Client: The target is the type I-E CRISPR-associated protein Cse2/CasB from Betaproteobacteria. How does an antibody Fv cover a site that combines greasy helical side chains with loops bearing charges and exposed backbone?

The target sequence: MKQFLSEPQQALVVLWWNGLQNENGRPAGPFAMLTHGDRAQLRRCALPDDVLLLSSLHRLAQALQKADGPAVPLSALALAAGVLSHVTDHIPGKDFARALGSKNGTDRPCMSELRFQQLQTCRDEVAFFRQARRAVDLLGGTTDVGRLANDLLNWVHEYRQPDPALPPAQRLKLRWATLYYQAALPESADEQARQPS

The starting Fv: VH: EVQLVQSGAEVKKPGASVKVSCKASGYTKSLITIHWVRQAPGQGLEWIGYIILQFGGSTYARKFQGRVTMTADTSTSTVYMELSSLRSEDTAVYYCARGESFGNPYFPYWGQGTLVTVSS VL: DVQVTQSPSSLSASVGDRVTITCRSSQSLVVDENSDRLSWYLHKPGKAPQLLIYEASKRESGVPDRFSGSGSGTDFTLTISSLQPEDFATYYCQQSRTYRLTFGQGTKVEIK

Consultant: Initially, the heavy chain mainly covers the helical patch around target Pro8 and Leu15, while the light chain meets the loop around target His90 to Lys94. Numbering runs sequentially along each chain, not by an antibody scheme. Every structure and binding effect here is computed, not measured.

Client: What does light-chain Asp32Ser do?

Consultant: It is expected to reduce affinity. The aspartate forms a salt bridge with target Arg98, which serine cannot replace. The variant has no reliable predicted placement, so that explanation is an inference.

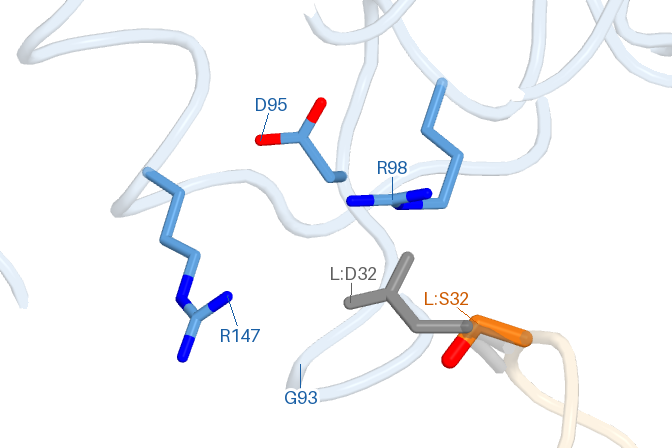
Light-chain Asp32Ser near target Asp95 and Arg98, with the old side chain gray, the new one orange and target residues blue. These views use one predicted model apiece and draw its polar contacts as dashes; the text goes by what most predictions agree on, which may be fewer bonds.

Client: And light-chain Val31Leu?

Consultant: That is expected to enhance affinity greatly, and it becomes the baseline. Both side chains rest against target Gly93 and Lys94, but the longer leucine probably fits them better. The gain comes even though light-chain Asp32 loses its salt bridge.

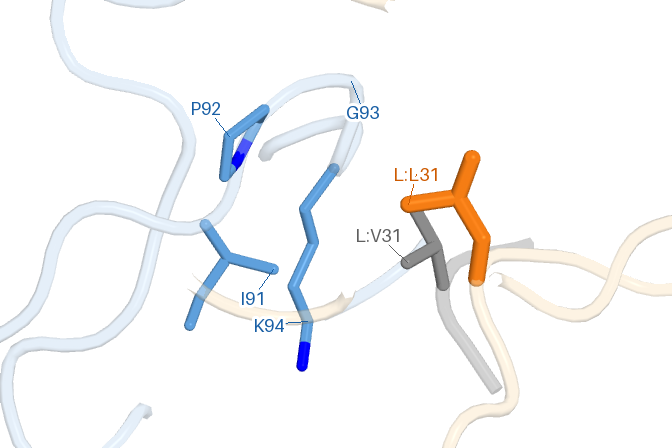
Light-chain Val31Leu near target Ile91, Pro92, Gly93 and Lys94.

Client: What about light-chain Asp32Ser on this baseline?

Consultant: Here it is expected to reduce affinity sharply. The aspartate still lies against target Arg98, whereas serine hardly reaches it. That contact, or the negative charge nearby, seems useful even without a salt bridge.

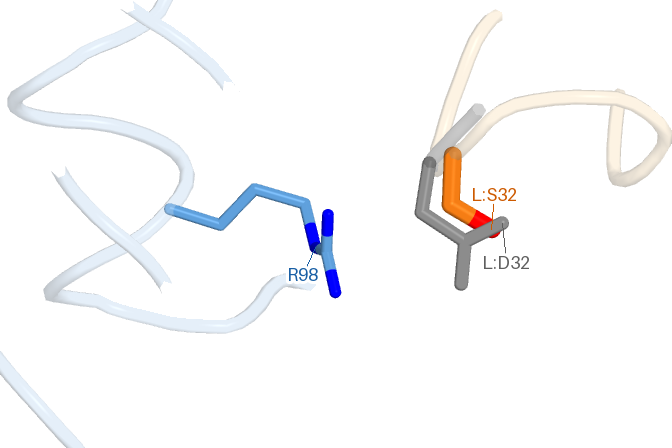
Light-chain Asp32Ser near target Arg98.

Client: How does light-chain Arg97Glu fare?

Consultant: Affinity is expected to be greatly reduced. The arginine leans on target Ile91, close to the like charge of target Lys94. Reversing the charge looks attractive, but the variant cannot be placed with confidence. Perhaps glutamate covers the isoleucine poorly or repels target Asp89.

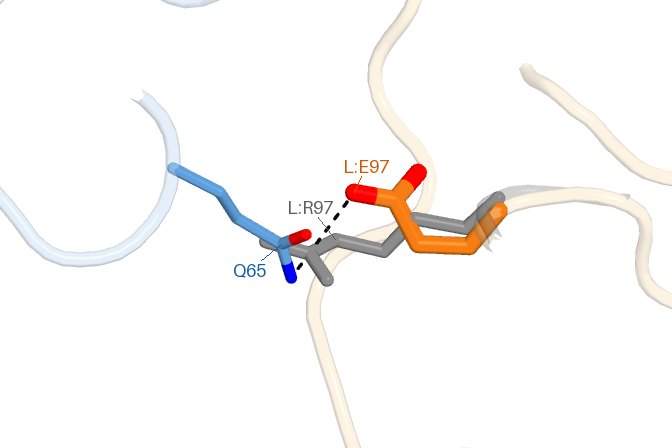
Light-chain Arg97Glu with target Gln65, the old binder overlaid on the new pose.

Client: What happens with heavy-chain Phe55Ala?

Consultant: It is expected to reduce affinity severely. The ring spans target Pro8, Leu12 and Leu15, and no dependable pose emerges without it. A methyl group is presumably too small for that hydrophobic patch.

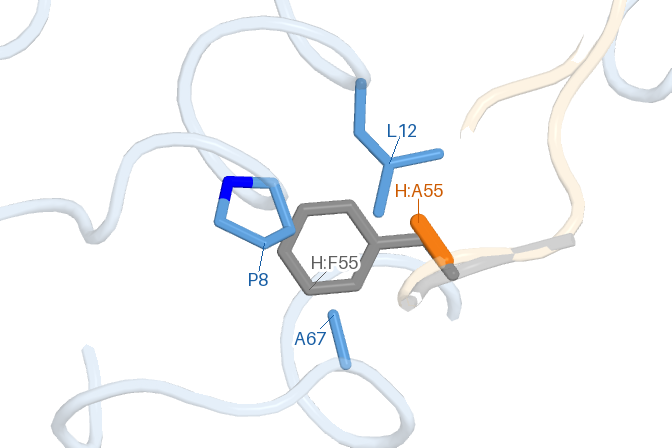
Heavy-chain Phe55Ala with target Pro8, Leu12 and Ala67, the old binder overlaid on the new pose.

Client: And heavy-chain Thr33Val?

Consultant: This change is expected to enhance affinity and joins the baseline. It swaps a hydroxyl for a methyl, but neither residue touches the target consistently, so the contacts do not explain the gain.

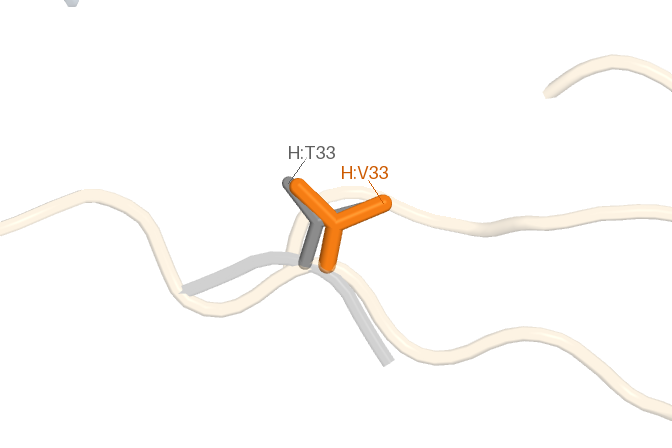
Heavy-chain Thr33Val, with no target residue close enough to draw.

Client: What about heavy-chain Ser58Ala?

Consultant: Expected affinity is essentially unchanged, so serine stays. Its hydroxyl bonds to the backbone of target Ala28 in the starting design, but by this baseline it only grazes target Leu15 and Ala28, as does alanine. There is apparently little to lose.

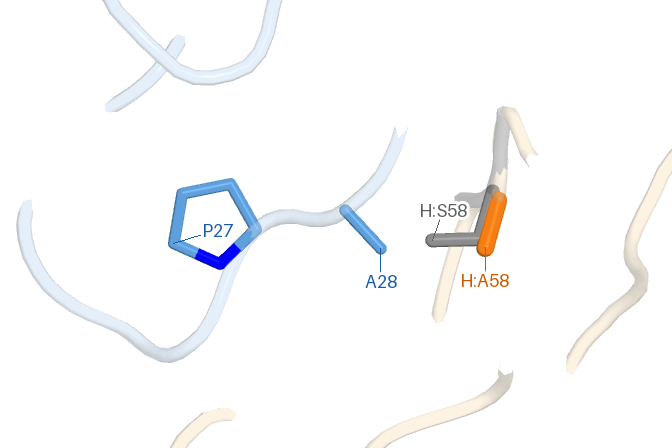
Heavy-chain Ser58Ala near target Pro27 and Ala28.

Client: And light-chain Glu33Ser?

Consultant: Affinity is expected to stay about level, and glutamate is retained. Its initial salt bridge with target Arg98 is already absent, and neither residue holds a lasting target contact.

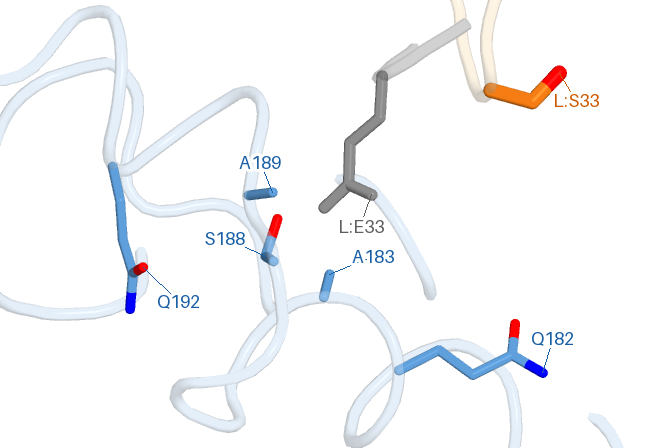
Light-chain Glu33Ser with target Gln182, Ser188 and Gln192.

Client: What does light-chain Asp32Tyr do?

Consultant: It is expected to reduce affinity. Tyrosine keeps the contact with target Arg98, adds packing against target Lys94 and Asp95, and hydrogen-bonds to the latter's backbone. Those additions do not explain a loss, though removing the negative charge may outweigh them.

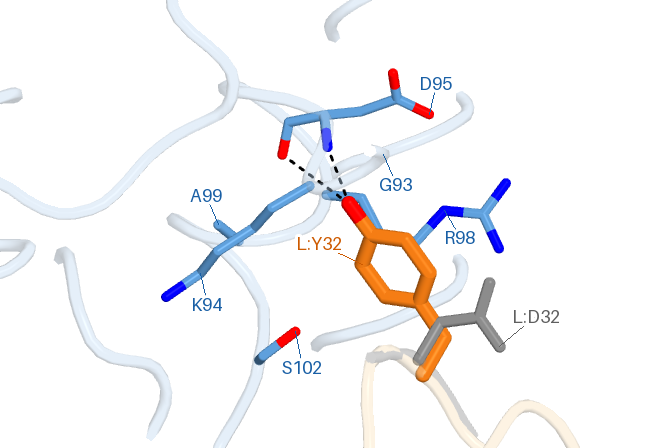
Light-chain Asp32Tyr near target Lys94, Asp95 and Arg98.

Client: How about heavy-chain Gly57Ala?

Consultant: Reduced affinity is expected. Glycine skims target Leu15 and Ala28 to Pro30, while alanine settles against Leu15. Elsewhere, light-chain Arg97 trades its proximity to target Lys94 for a salt bridge with target Asp89. However, heavy-chain Thr59 loses its hydrogen bond to target Asn18, and light-chain Tyr99 leaves target Trp17. The added methyl may shift the whole interface.

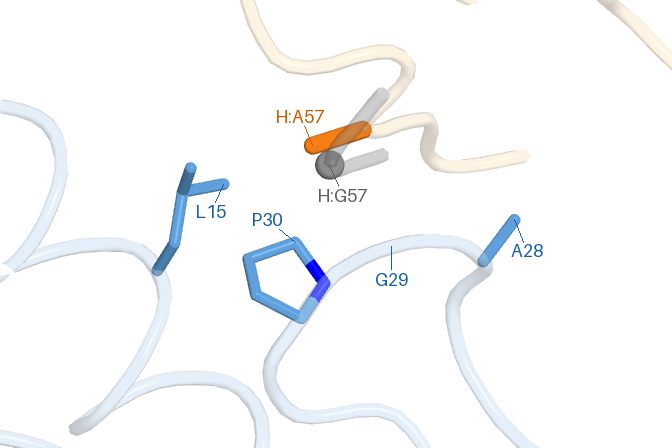
Heavy-chain Gly57Ala near target Leu15, Ala28, Gly29 and Pro30.

Client: And heavy-chain Phe102Lys?

Consultant: That is expected to reduce affinity steeply. Phenylalanine covers target Ala11 and Val14, and the lysine variant finds no convincing pose. This nonpolar surface probably offers nothing to compensate for burying a charge.

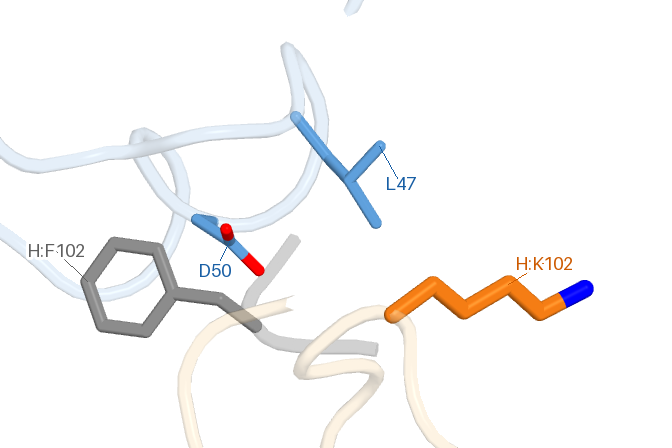
Heavy-chain Phe102Lys with target Leu47 and Asp50, the old binder overlaid on the new pose.

Client: What happens with light-chain Arg97Tyr?

Consultant: It is expected to enhance affinity greatly and is carried forward. Tyrosine preserves the packing against target Ile91 and replaces the like-charge encounter with a hydrogen bond to target Lys94. Heavy-chain Thr59 also gains packing against target Asn18, and light-chain Tyr99 forms a backbone-to-backbone hydrogen bond with target His90. Given the glutamate result, this position seems to favor neutral bulk with a polar tip.

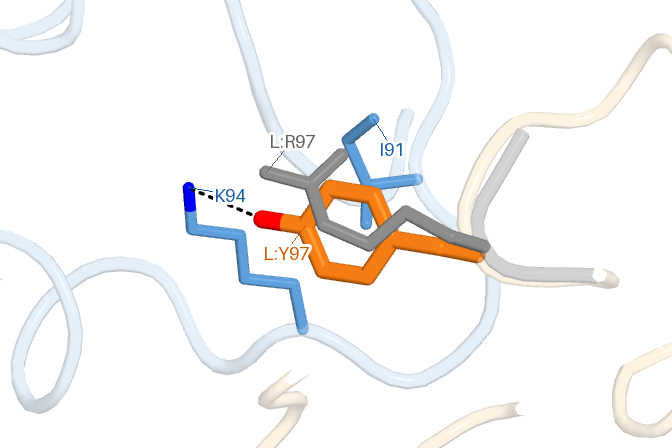
Light-chain Arg97Tyr beside target Ile91 and Lys94.

Client: And light-chain Arg37Tyr?

Consultant: A large reduction in affinity is expected. Arginine hydrogen-bonds to the backbone of target Pro92, and the stiffer tyrosine may be unable to reproduce that geometry. The variant's placement is too uncertain to say more.

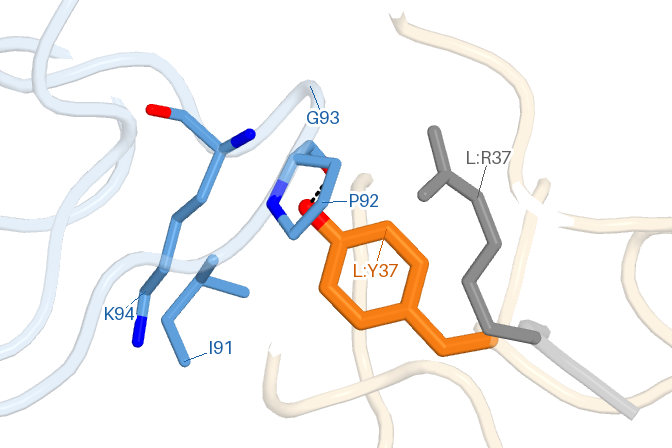
Light-chain Arg37Tyr near target Ile91 through Lys94.

Client: What does light-chain Asp32Ser do on the current baseline?

Consultant: It is expected to leave affinity about the same, so aspartate remains. Neither residue now keeps a steady target contact, which may be why the change is tolerated. Heavy-chain Gln65 gains a hydrogen bond to target Asn22, without evident net benefit.

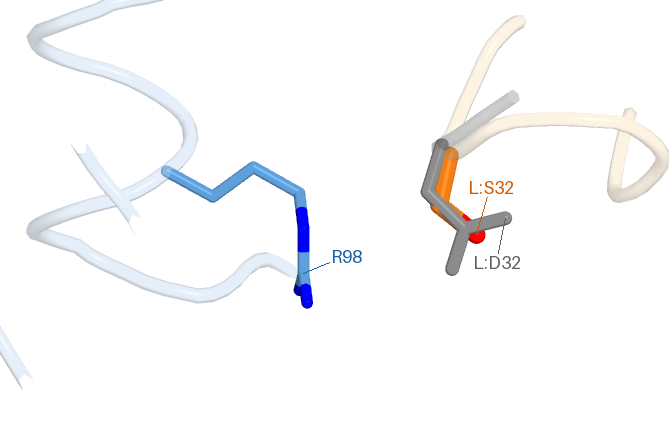
Light-chain Asp32Ser with target Arg98.

Client: Which design comes out best overall?

Consultant: The one carrying heavy-chain Thr33Val and light-chain Val31Leu/Arg97Tyr. Together these changes are expected to enhance affinity greatly over the start, and the interface is confidently predicted.

Its sequence: VH: EVQLVQSGAEVKKPGASVKVSCKASGYTKSLIVIHWVRQAPGQGLEWIGYIILQFGGSTYARKFQGRVTMTADTSTSTVYMELSSLRSEDTAVYYCARGESFGNPYFPYWGQGTLVTVSS VL: DVQVTQSPSSLSASVGDRVTITCRSSQSLVLDENSDRLSWYLHKPGKAPQLLIYEASKRESGVPDRFSGSGSGTDFTLTISSLQPEDFATYYCQQSYTYRLTFGQGTKVEIK

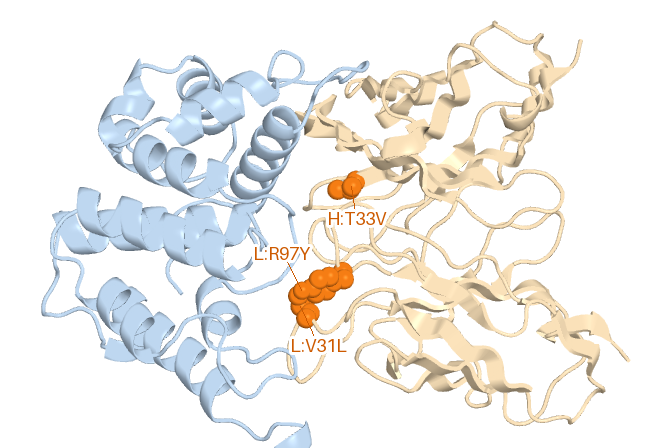
The final complex, with the target pale blue, the binder pale orange and side chains differing from the start as orange spheres.

Client: So what does this target want from a binder?

Consultant: On the helical patch, the predictions favor large hydrophobic side chains: heavy-chain Phe55 against target Pro8, Leu12 and Leu15, and heavy-chain Phe102 against target Ala11 and Val14. Along the target loop from Ile91 to Lys94, they favor light-chain Leu31 for packing, light-chain Arg37 as a donor to the backbone, and light-chain Tyr97 for both packing and hydrogen bonding. They also prefer valine at heavy-chain position 33 and glycine at heavy-chain position 57.

They disfavor shrinking heavy-chain Phe55, putting lysine in place of heavy-chain Phe102, a charge at light-chain position 97, and tyrosine at light-chain positions 32 or 37. Light-chain Asp32 appears to matter while it touches target Arg98, so judge each change against the interface as it currently stands.